The surface covered by the binder is mostly helical. One part presents Tyr13, Leu16, Phe17, Thr20, Leu23 and Glu24. Another, near the end of the chain, presents Tyr80, Glu81, Ala84, Phe87, Asn88, Ile90, Glu91 and Thr92. Met1, Tyr2, Phe41 and Leu94 lie around the edges. The surface is therefore greasy and aromatic in places, with acidic residues set among the nonpolar ones. It belongs to a SarA/Rot-family transcriptional regulator from Staphylococcus pseudintermedius, and the sequence used may be one domain of that protein.

Target sequence: MYTEIKKKYSLTYEELFILTFILEHQQETYNVKDIIRSSKFKPYYITKAMQKLKDFGFLTKKRNEQDERTVIIEVSKEQYEKIASLFNEIETLL

The binder is an antibody Fv, with heavy-chain residues marked H: and light-chain residues marked L:. Residues without a prefix belong to the target. Numbering is sequential along each chain.

Starting binder sequence: VH: EVQLVESGGGLVQPGGSLRLSCAASGFIFSYDAMSWVRQAPGKGPEWVANINQLSSKTHYVDSVKGRFTISRDNAKNSLYLQMNSLRAEDTAVYYCARFYLFLGFFKYWGQGTLVTVSS VL: DIQMTQSPSSLSASVGDRVTVTCRASEFIGFFVNWYQQKPGKAPKVLIYATSFLMSGVPSRFSGSGSGTDFTLTISSLQPEDFATYYCQQTGRRPLTFGQGTKLEIK

Structure prediction before any mutation:
């Protein structure tokens, strides 16, 4: 299952974890610290995966206006639909 | 506060039909693949059927193919299992569950609805 | 289909004991094993995914290990709330299949 997904979509385990987390919690914004904490992965791997997902257009980084040291990601309705569509297509592969 | 609530279970004779329903709340239903998982008395769980987010792909365990149909109505936040040609071995508690495709686990389950198939 | 075989089928233990439960796949499944706990009258609850990763909120006394075909769930110091039935589940291939369970009872 995962090997086929990785080959076809070029998504790593950490990237798929983040997308699954987002689809599960369905919030407009996320504190990256909370995603790191829930993942049990080292922060570097989550941060690297987050950057790739941003570059692919699945999420947007946003600075917290009240605390610039805190990294916030934003997931629009359109980005949620993009993520859900990806998972819908992945299901057809398997 | 994710909630999944199954209904439609009951006692039915062999060869009969039942339609199970699952009402979902607390999340955007259309974002998730959904499954039915059953558990016969004293036995381990058995995955029965899965449907993807937009109903373009369904999967069934071989023992129910041709007899059971999984469907969903995203506008009503509802998942269904139409069960036809029921057999004694279909007797189980039926759970509605959110399926997490790449991790392959079922995190959120309903309370279950009992289906008993006997003469 | 991949058959998951658990051992033992039942186990009696005391609070504070170290307990291990094993699960064997009929075919190679890599690290694609999840572990569930089920208490009477309740739905199963996932504890561990991908062999060894604890779900959020699961106590650190639970651990998982293994690869390929042989997997273990370990409880390092059994607590009263841990008496339940435990299931392994493979997710390497459809249909997804569960083990028959290991019932953990108080001695």
């Amino acid at each position: 299952m995962y090997t086929e997904i990785k080959k076809k979509y070029s998504l790593t385990y950490e990237e798929l974890f983040i997308l699954t987390f987002i689809l599960e919690h369905q919030q407009e914004t996320y504190n990256v610290k909370d995603i790191i904490r829930s993942s049990k992965f080292k922060p570097y791997y989550i941060t690297k995966a987050m950057q790739k997902l941003k570059d692919f257009g699945f999420l947007t980084k946003k600075r917290n206006e009240q605390d610039e040291r805190t990294v916030i990601i934003e997931v629009s309705k359109e980005q949620y639909e993009k993520i859900a569509s990806l998972f819908n297509e992945i299901e057809t592969l398997l | 506060e994710v909630q999944l609530v199954e209904s439609g279970g009951g006692l039915v004779q062999p060869g009969g039909s039942l339609r199970l329903s699952c009402a979902a709340s607390g999340f955007i239903f259309s974002y998730d693949a959904m499954s039915w998982v059953r558990q016969a008395p004293g036995k381990g769980p058995e995955w029965v059927a899965n449907i993807n987010q937009l109903s373009s792909k369904t999967h069934y365990v071989d023992s129910v193919k041709g007899r059971f149909t999984i469907s969903r109505d995203n506008a009503k936040n509802s998942l269904y299992l139409q069960m036809n040609s029921l057999r004694a071995e279909d007797t189980a508690v039926y759970y509605c569950a959110r399926f997490y495709l790449f991790l392959g686990f079922f995190k959120y389950w309903g309370q279950g609805t009992l289906v008993t198939v006997s003469s | 289909d991949i058959q998951m075989t658990q051992s033992p089928s039942s186990l009696s233990a005391s609070v504070g004991d170290r307990v291990t439960v094993t699960c064997r796949a009929s075919e190679f499944i890599g690290f694609f094993v999840n572990w569930y706990q089920q208490k009477p009258g309740k739905a199963p609850k996932v504890l561990i995914y991908a062999t060894s990763f604890l779900m959020s909120g699961v106590p650190s006394r639970f651990s998982g290990s293994g690869s390929g075909t042989d997997f273990t769930l370990t409880i390092s110091s059994l607590q009263p709330e841990d008496f339940a039935t435990y299931y392994c589940q493979q997710t390497g291939r459809r249909p997804l299949t569960f083990g028959q369970g290991t019932k953990l009872e108080i001695k």

In the starting model, H:Tyr31 lay against Leu23, Gln26, Tyr80 and Ala84, while H:Asn50 and H:Asn52 hydrogen-bonded to Glu91 and Asn88. The third heavy-chain loop covered the greasy surface around Tyr13 and Phe17. Structures and outcomes alike were computed, and no experiment has tested them. Each step applied one mutation to the running best, the most favorably ranked design up to that point.

Step 1: L:arginine 94 to lysine

Against the running best, the L:arginine 94 to lysine variant was predicted to lose on affinity. The mutation was not carried forward. Arginine 94, in the third light-chain loop, had formed a salt bridge with Glu91. The model could not place the lysine reliably, so its contacts cannot be read. Lysine is also positively charged, so a loss of charge does not explain the result, and the cause remains open.

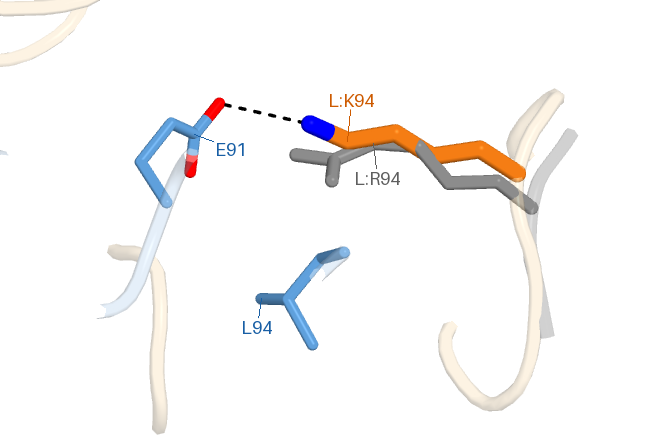
Close-up of L:arginine 94 to lysine, with the old side chain in gray, the new one in orange, and target residues Glu91 and Leu94 in blue. Dashes in these pictures mark polar contacts in a single prediction; the text counts only contacts that most of the models share.

Step 2: H:aspartate 32 to phenylalanine

The predicted effect of H:aspartate 32 to phenylalanine on binding was favorable, and the variant became the running best. Aspartate 32, in the first heavy-chain loop, had made only marginal contact with Leu23 and Gln26. Phenylalanine 32 settled against Leu23. Nearby, H:Arg98 gained a salt bridge with Glu24, H:Tyr100 exchanged its packing against Glu24 for a hydrogen bond to it, and H:Ala33 came to rest against Glu91. In return, H:Ile28 lost its backbone hydrogen bond to Gln26, and H:Asn52 lost its packing against Asn88. A likely reason for the gain is that a nonpolar aromatic ring suits Leu23 better than a charged carboxylate does.

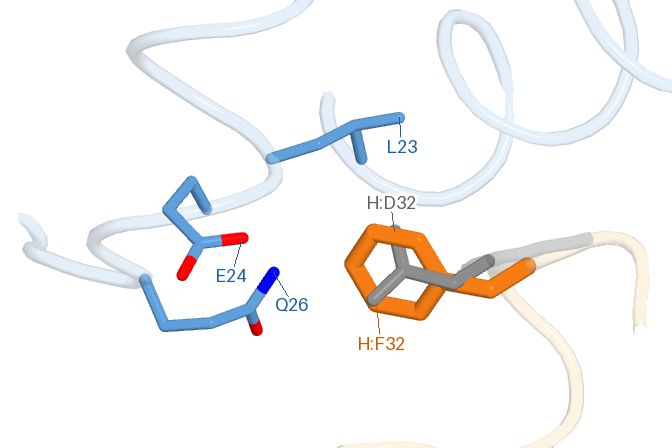
Close-up of H:aspartate 32 to phenylalanine, with target residues Leu23, Glu24 and Gln26.

Step 3: L:serine 52 to aspartate

Predicted binding strength for the L:serine 52 to aspartate variant seemed higher than for the running best, and the mutation was kept. Residue 52 is in the second light-chain loop, and neither serine nor aspartate held a steady contact with the target there. The one recorded change was next door, where L:Phe53 now packed against Phe41. That may have helped, but the contacts do not show how aspartate would have brought it about, so the gain is largely unexplained.

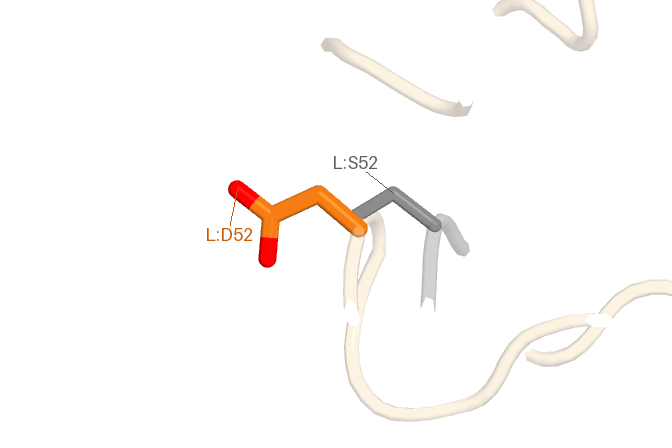
Close-up of L:serine 52 to aspartate, with no target residue close enough to be drawn.

Step 4: H:glutamine 53 to arginine

The predicted affinity class for H:glutamine 53 to arginine was compromised, and the running best stayed as it was. Glutamine 53, in the second heavy-chain loop, had packed against Asn88 and hydrogen-bonded to it through its backbone. Arginine 53 kept both contacts and added a salt bridge with Glu81, a hydrogen bond to Ser85 and packing against Ala84. H:Tyr31 also gained a hydrogen bond to Glu81, H:Ile28 packed against Gln26, and H:Asn52 packed against Asn88.

The losses were close by. H:Asn52 no longer hydrogen-bonded to the backbone of Asn88, and H:Leu54 lost both its backbone hydrogen bond to Asn88 and its packing there. The larger arginine may have won its new contacts at the expense of its neighbors' hold on Asn88.

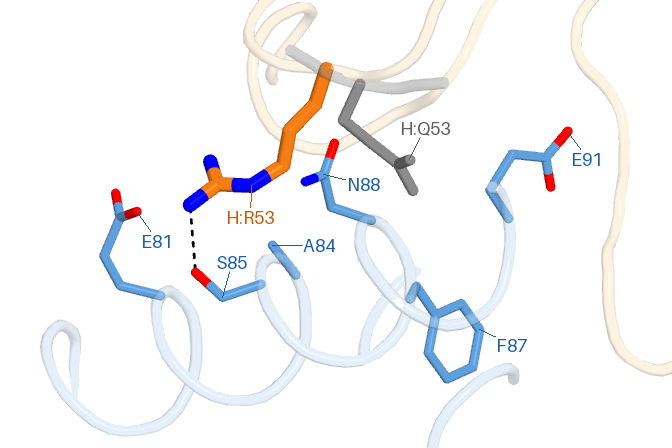
Close-up of H:glutamine 53 to arginine, with target residues Glu81, Ala84, Ser85, Phe87, Asn88 and Glu91.

Step 5: L:threonine 91 to serine

L:threonine 91 to serine in the binder, when compared with the running best, produced looser predicted binding and was set aside. Threonine 91, in the third light-chain loop, had only grazed Met1, and the slightly smaller serine did the same. Elsewhere, L:Arg94 gained packing against Leu94, while H:Asn52 lost its hydrogen bond to the backbone of Asn88. That loss may have contributed, but nothing at position 91 itself accounts for the result.

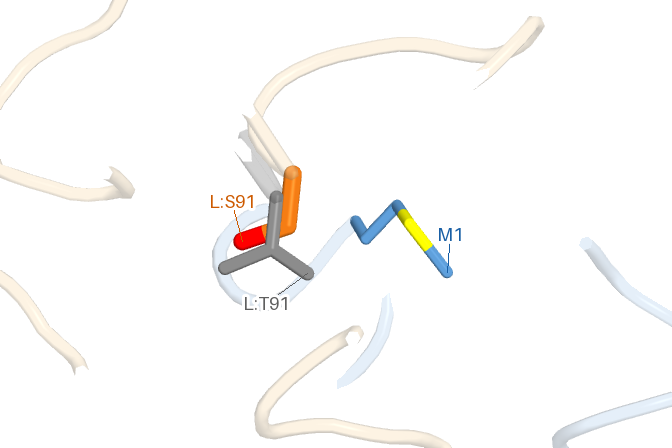
Close-up of L:threonine 91 to serine, with target residue Met1.

Step 6: H:leucine 54 to phenylalanine

The H:leucine 54 to phenylalanine variant was a drop, modelled as binding the target worse than the running best. Leucine 54, in the second heavy-chain loop, had both packed against Asn88 and hydrogen-bonded to it through its backbone. Phenylalanine 54 kept the packing but lost the hydrogen bond. H:Asn52 also gave up its hydrogen bond to the backbone of Asn88 and its packing against Glu91. In the third loop, H:Tyr100 gained packing against Glu24 as H:Tyr108 lost it. The bulkier ring was probably harder to accommodate beside Asn88.

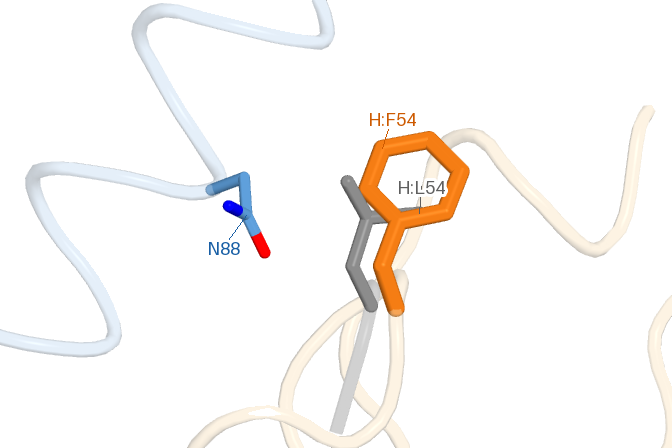
Close-up of H:leucine 54 to phenylalanine, with target residue Asn88.

Step 7: H:lysine 57 to leucine

Against the running best, the H:lysine 57 to leucine variant was predicted to lose on affinity by a wide margin, so lysine was retained. Lysine 57, in the second heavy-chain loop, had rested against Glu91 and Thr92. The model gave no dependable position for leucine 57, so there are no new contacts to compare. One plausible reason is charge: leucine is of moderate size but cannot offer the positive charge that lysine places beside acidic Glu91.

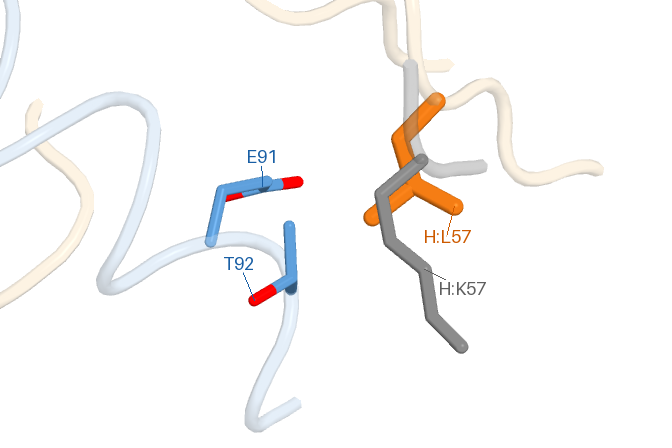
Close-up of H:lysine 57 to leucine, with target residues Glu91 and Thr92.

Step 8: H:leucine 101 to proline

The predicted effect of H:leucine 101 to proline on binding was favorable, and the variant became the running best. Leucine 101, in the third heavy-chain loop, had packed against Ile5, Ile90, Glu91 and Leu94. Proline 101 packed against Phe87 instead. Around it, H:Asn52 regained packing against Asn88, H:Tyr100 packed against Glu24, and L:Arg94 added packing against Leu94. Against that, H:Ala33 lost contact with Glu91, H:Phe102 with Phe17, and H:Tyr108 its packing against Glu24. With gains and losses this mixed, the contacts do not explain the improvement.

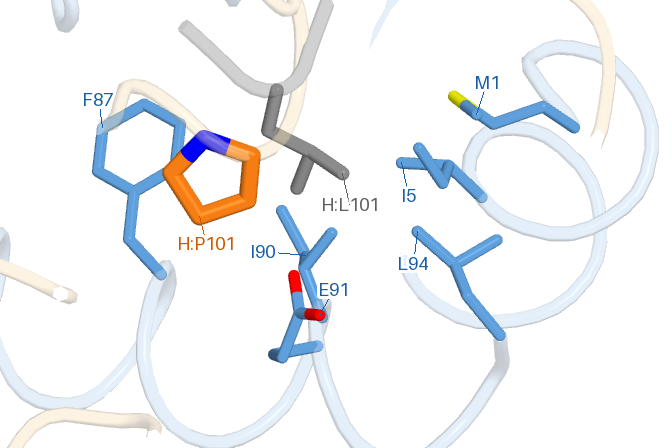
Close-up of H:leucine 101 to proline, with target residues Met1, Ile5, Phe87, Ile90, Glu91 and Leu94.

Step 9: H:glutamine 53 to arginine, with proline 101 in place

Predicted binding strength for the H:glutamine 53 to arginine variant seemed far lower than for the running best, and glutamine stayed. This was the mutation of step 4 in a new background. Arginine 53 again formed a salt bridge with Glu81, hydrogen-bonded to Ser85, packed against Ala84 and kept its own contacts with Asn88. H:Pro101 also gained packing against Glu91. As before, H:Asn52 lost its hydrogen bond to the backbone of Asn88, and H:Leu54 lost its backbone hydrogen bond and packing there. The repeated pattern fits the earlier inference that the larger side chain disturbs its neighbors.

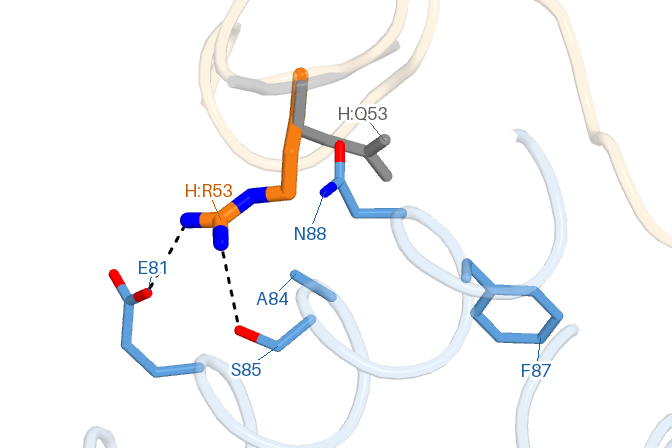
Close-up of H:glutamine 53 to arginine in the proline 101 background, with target residues Glu81, Ala84, Ser85, Phe87 and Asn88.

Step 10: L:threonine 91 to serine, with proline 101 in place

The predicted affinity class for L:threonine 91 to serine was unaltered, and the running best did not change. Threonine 91 had again only skimmed Met1, and serine 91 held no steady contact. Elsewhere, H:Gln53 gained a hydrogen bond to the backbone of Ala84. In this background, H:Asn52 was not recorded as losing its hydrogen bond to the backbone of Asn88, as it had in step 5. That difference may matter, though it does not prove the cause.

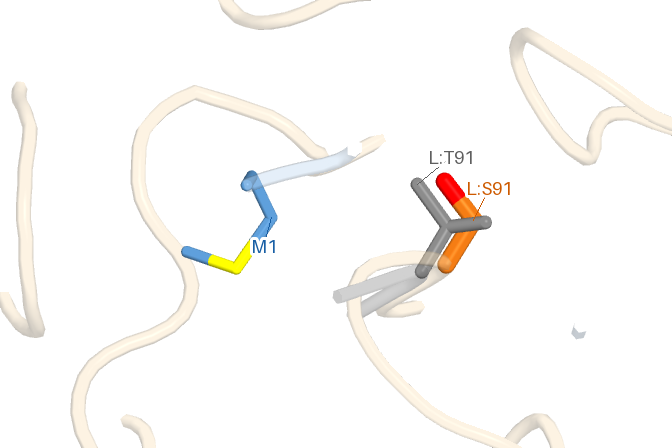
Close-up of L:threonine 91 to serine in the proline 101 background, with target residue Met1.

Step 11: L:phenylalanine 32 to valine

L:phenylalanine 32 to valine in the binder, when compared with the running best, produced equivalent predicted binding, and phenylalanine was retained. Phenylalanine 32, in the first light-chain loop, had packed against Tyr2. The smaller valine held no steady contact, and H:Leu103 lost its packing against Tyr13. Since these losses carried no visible penalty, the aromatic contact with Tyr2 probably contributed little.

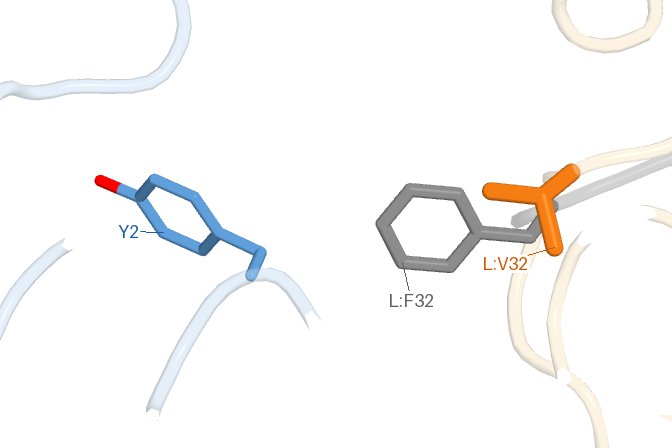
Close-up of L:phenylalanine 32 to valine, with target residue Tyr2.

Step 12: L:arginine 94 to phenylalanine

The L:arginine 94 to phenylalanine variant was a drop, expected to bind the target worse than the running best. Arginine 94 had combined a salt bridge to Glu91 with packing against Leu94. Phenylalanine 94 kept only the packing, and H:Leu103 also lost its contact with Tyr13. The missing positive charge opposite Glu91 is the likely reason here. The lysine result in step 1 suggests that charge alone is not enough at this position.

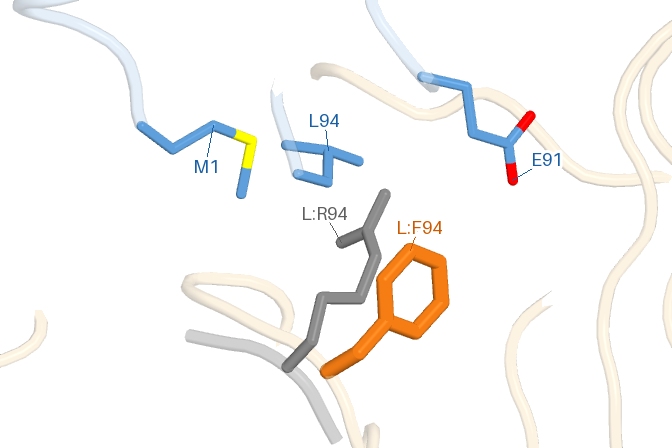
Close-up of L:arginine 94 to phenylalanine, with target residues Met1, Glu91 and Leu94.

Step 13: H:tyrosine 31 to valine

Against the running best, the H:tyrosine 31 to valine variant was predicted to lose heavily on affinity, and tyrosine stayed. Tyrosine 31, in the first heavy-chain loop, had lain across Leu23, Gln26, Tyr80, Glu81 and Ala84. Valine 31 could not be positioned with confidence. A small side chain without an aromatic ring probably cannot cover the same broad patch.

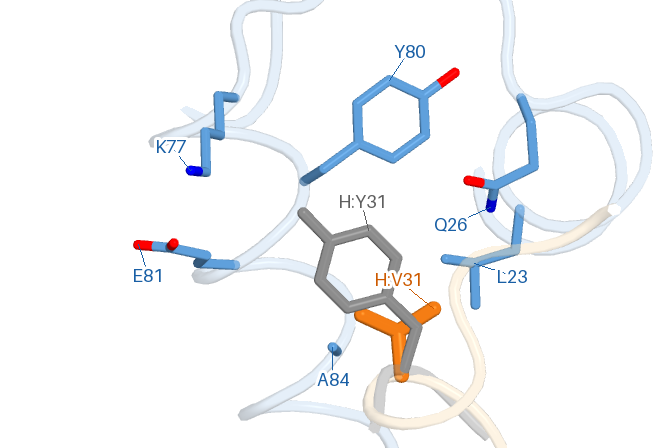
Close-up of H:tyrosine 31 to valine, with target residues Leu23, Gln26, Lys77, Tyr80, Glu81 and Ala84.

Step 14: H:tyrosine 108 to phenylalanine

The predicted effect of H:tyrosine 108 to phenylalanine on binding was null, so the running best was unchanged. Tyrosine 108, late in the third heavy-chain loop, had hydrogen-bonded to Glu24. Phenylalanine lacks the hydroxyl group, and it made no steady contact with the target. The hydrogen bond therefore seems to have been dispensable, perhaps because other binder residues also engaged Glu24.

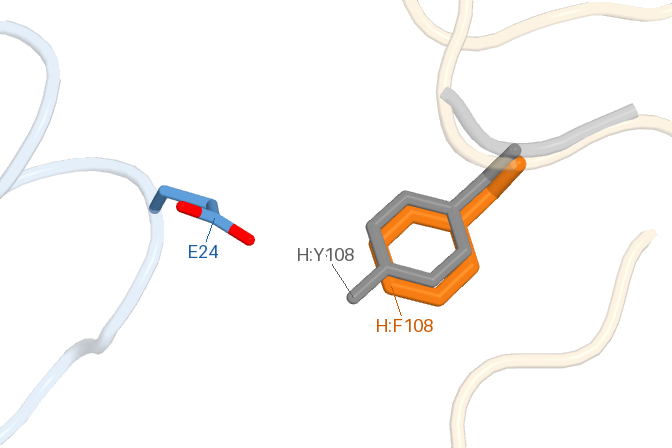
Close-up of H:tyrosine 108 to phenylalanine, with target residue Glu24.

Step 15: H:histidine 59 to glutamate

Predicted binding strength for the H:histidine 59 to glutamate variant seemed lower than for the running best, and histidine was kept. Histidine 59, in the second heavy-chain loop, had packed against Glu91, hydrogen-bonded to it, and hydrogen-bonded to the backbone of Leu94. Glutamate 59 instead sat close to Glu91 with a matching negative charge. Repulsion between the two carboxylates is the probable reason.

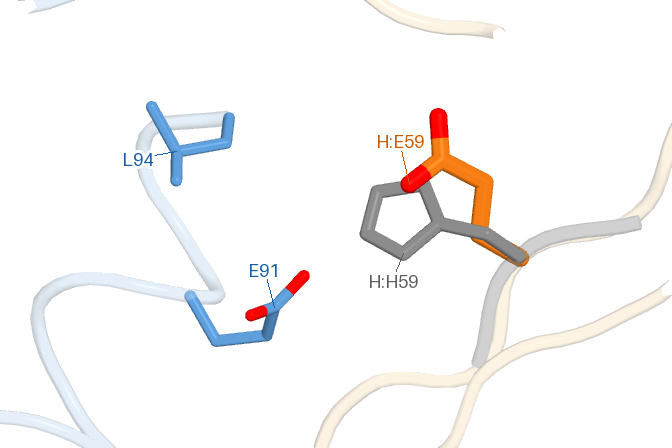
Close-up of H:histidine 59 to glutamate, with target residues Glu91 and Leu94.

Step 16: H:tyrosine 100 to leucine

The predicted affinity class for H:tyrosine 100 to leucine was improved, and the variant became the running best. Tyrosine 100, in the third heavy-chain loop, had packed against Thr20 and Glu24 and hydrogen-bonded to Glu24. Leucine 100 packed against Leu23, Phe87 and Glu24, and H:Pro101 gained packing against Ile90. H:Leu103 lost its contact with Tyr13, and H:Lys107 lost its salt bridge with Glu24. The likely benefit is a nonpolar side chain placed against nonpolar Leu23 and Phe87.

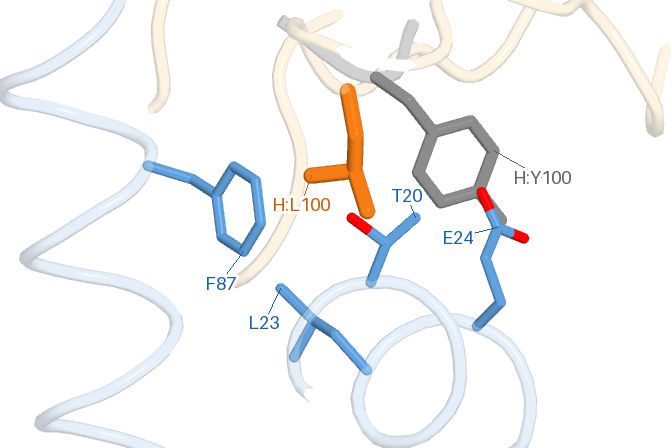
Close-up of H:tyrosine 100 to leucine, with target residues Thr20, Leu23, Glu24 and Phe87.

The best design overall was the one from step 16. It combined H:phenylalanine 32, L:aspartate 52, H:proline 101 and H:leucine 100, and was predicted to bind far better than the starting design.

Final binder sequence: VH: EVQLVESGGGLVQPGGSLRLSCAASGFIFSYFAMSWVRQAPGKGPEWVANINQLSSKTHYVDSVKGRFTISRDNAKNSLYLQMNSLRAEDTAVYYCARFLPFLGFFKYWGQGTLVTVSS VL: DIQMTQSPSSLSASVGDRVTVTCRASEFIGFFVNWYQQKPGKAPKVLIYATDFLMSGVPSRFSGSGSGTDFTLTISSLQPEDFATYYCQQTGRRPLTFGQGTKLEIK

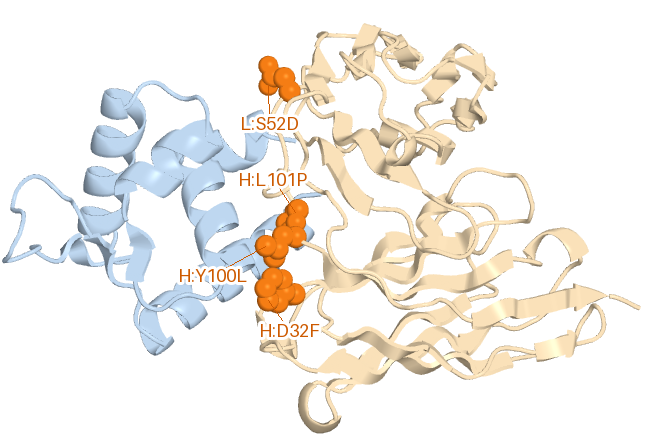
The whole final complex, with the target in pale blue, the binder in pale orange, and the side chains that differ from the start as orange spheres.

What this target wants from a binder

The predictions favor nonpolar side chains around Leu23 and Phe87. H:Tyr31 should stay large and aromatic, since valine was costly there. Phenylalanine at H:32 and leucine at H:100 both appeared to suit this greasy patch better than the charged or more polar residues they replaced.

Near Glu91, the predictions favor positive charge and disfavor negative charge. Lysine at H:57 should be kept, as should histidine at H:59, where glutamate introduced a like charge. At L:94, arginine outperformed both lysine and phenylalanine, so the choice of arginine matters, not just its charge.

Around Asn88, the second heavy-chain loop seems best left undisturbed. H:Asn52, H:Gln53 and H:Leu54 hold this residue together. Arginine at H:53 ranked poorly in two backgrounds despite its new polar contacts, and phenylalanine at H:54 also fell short. New contacts are a poor bargain if neighboring ones are lost.

Some positions appear tolerant. Valine at L:32 and phenylalanine at H:108 changed little, while serine at L:91 was unfavorable in one background and neutral in another, so threonine is the safer choice. Proline at H:101 and aspartate at L:52 were favorable for reasons the contacts leave unclear, and they are better treated as results for this design than as general rules.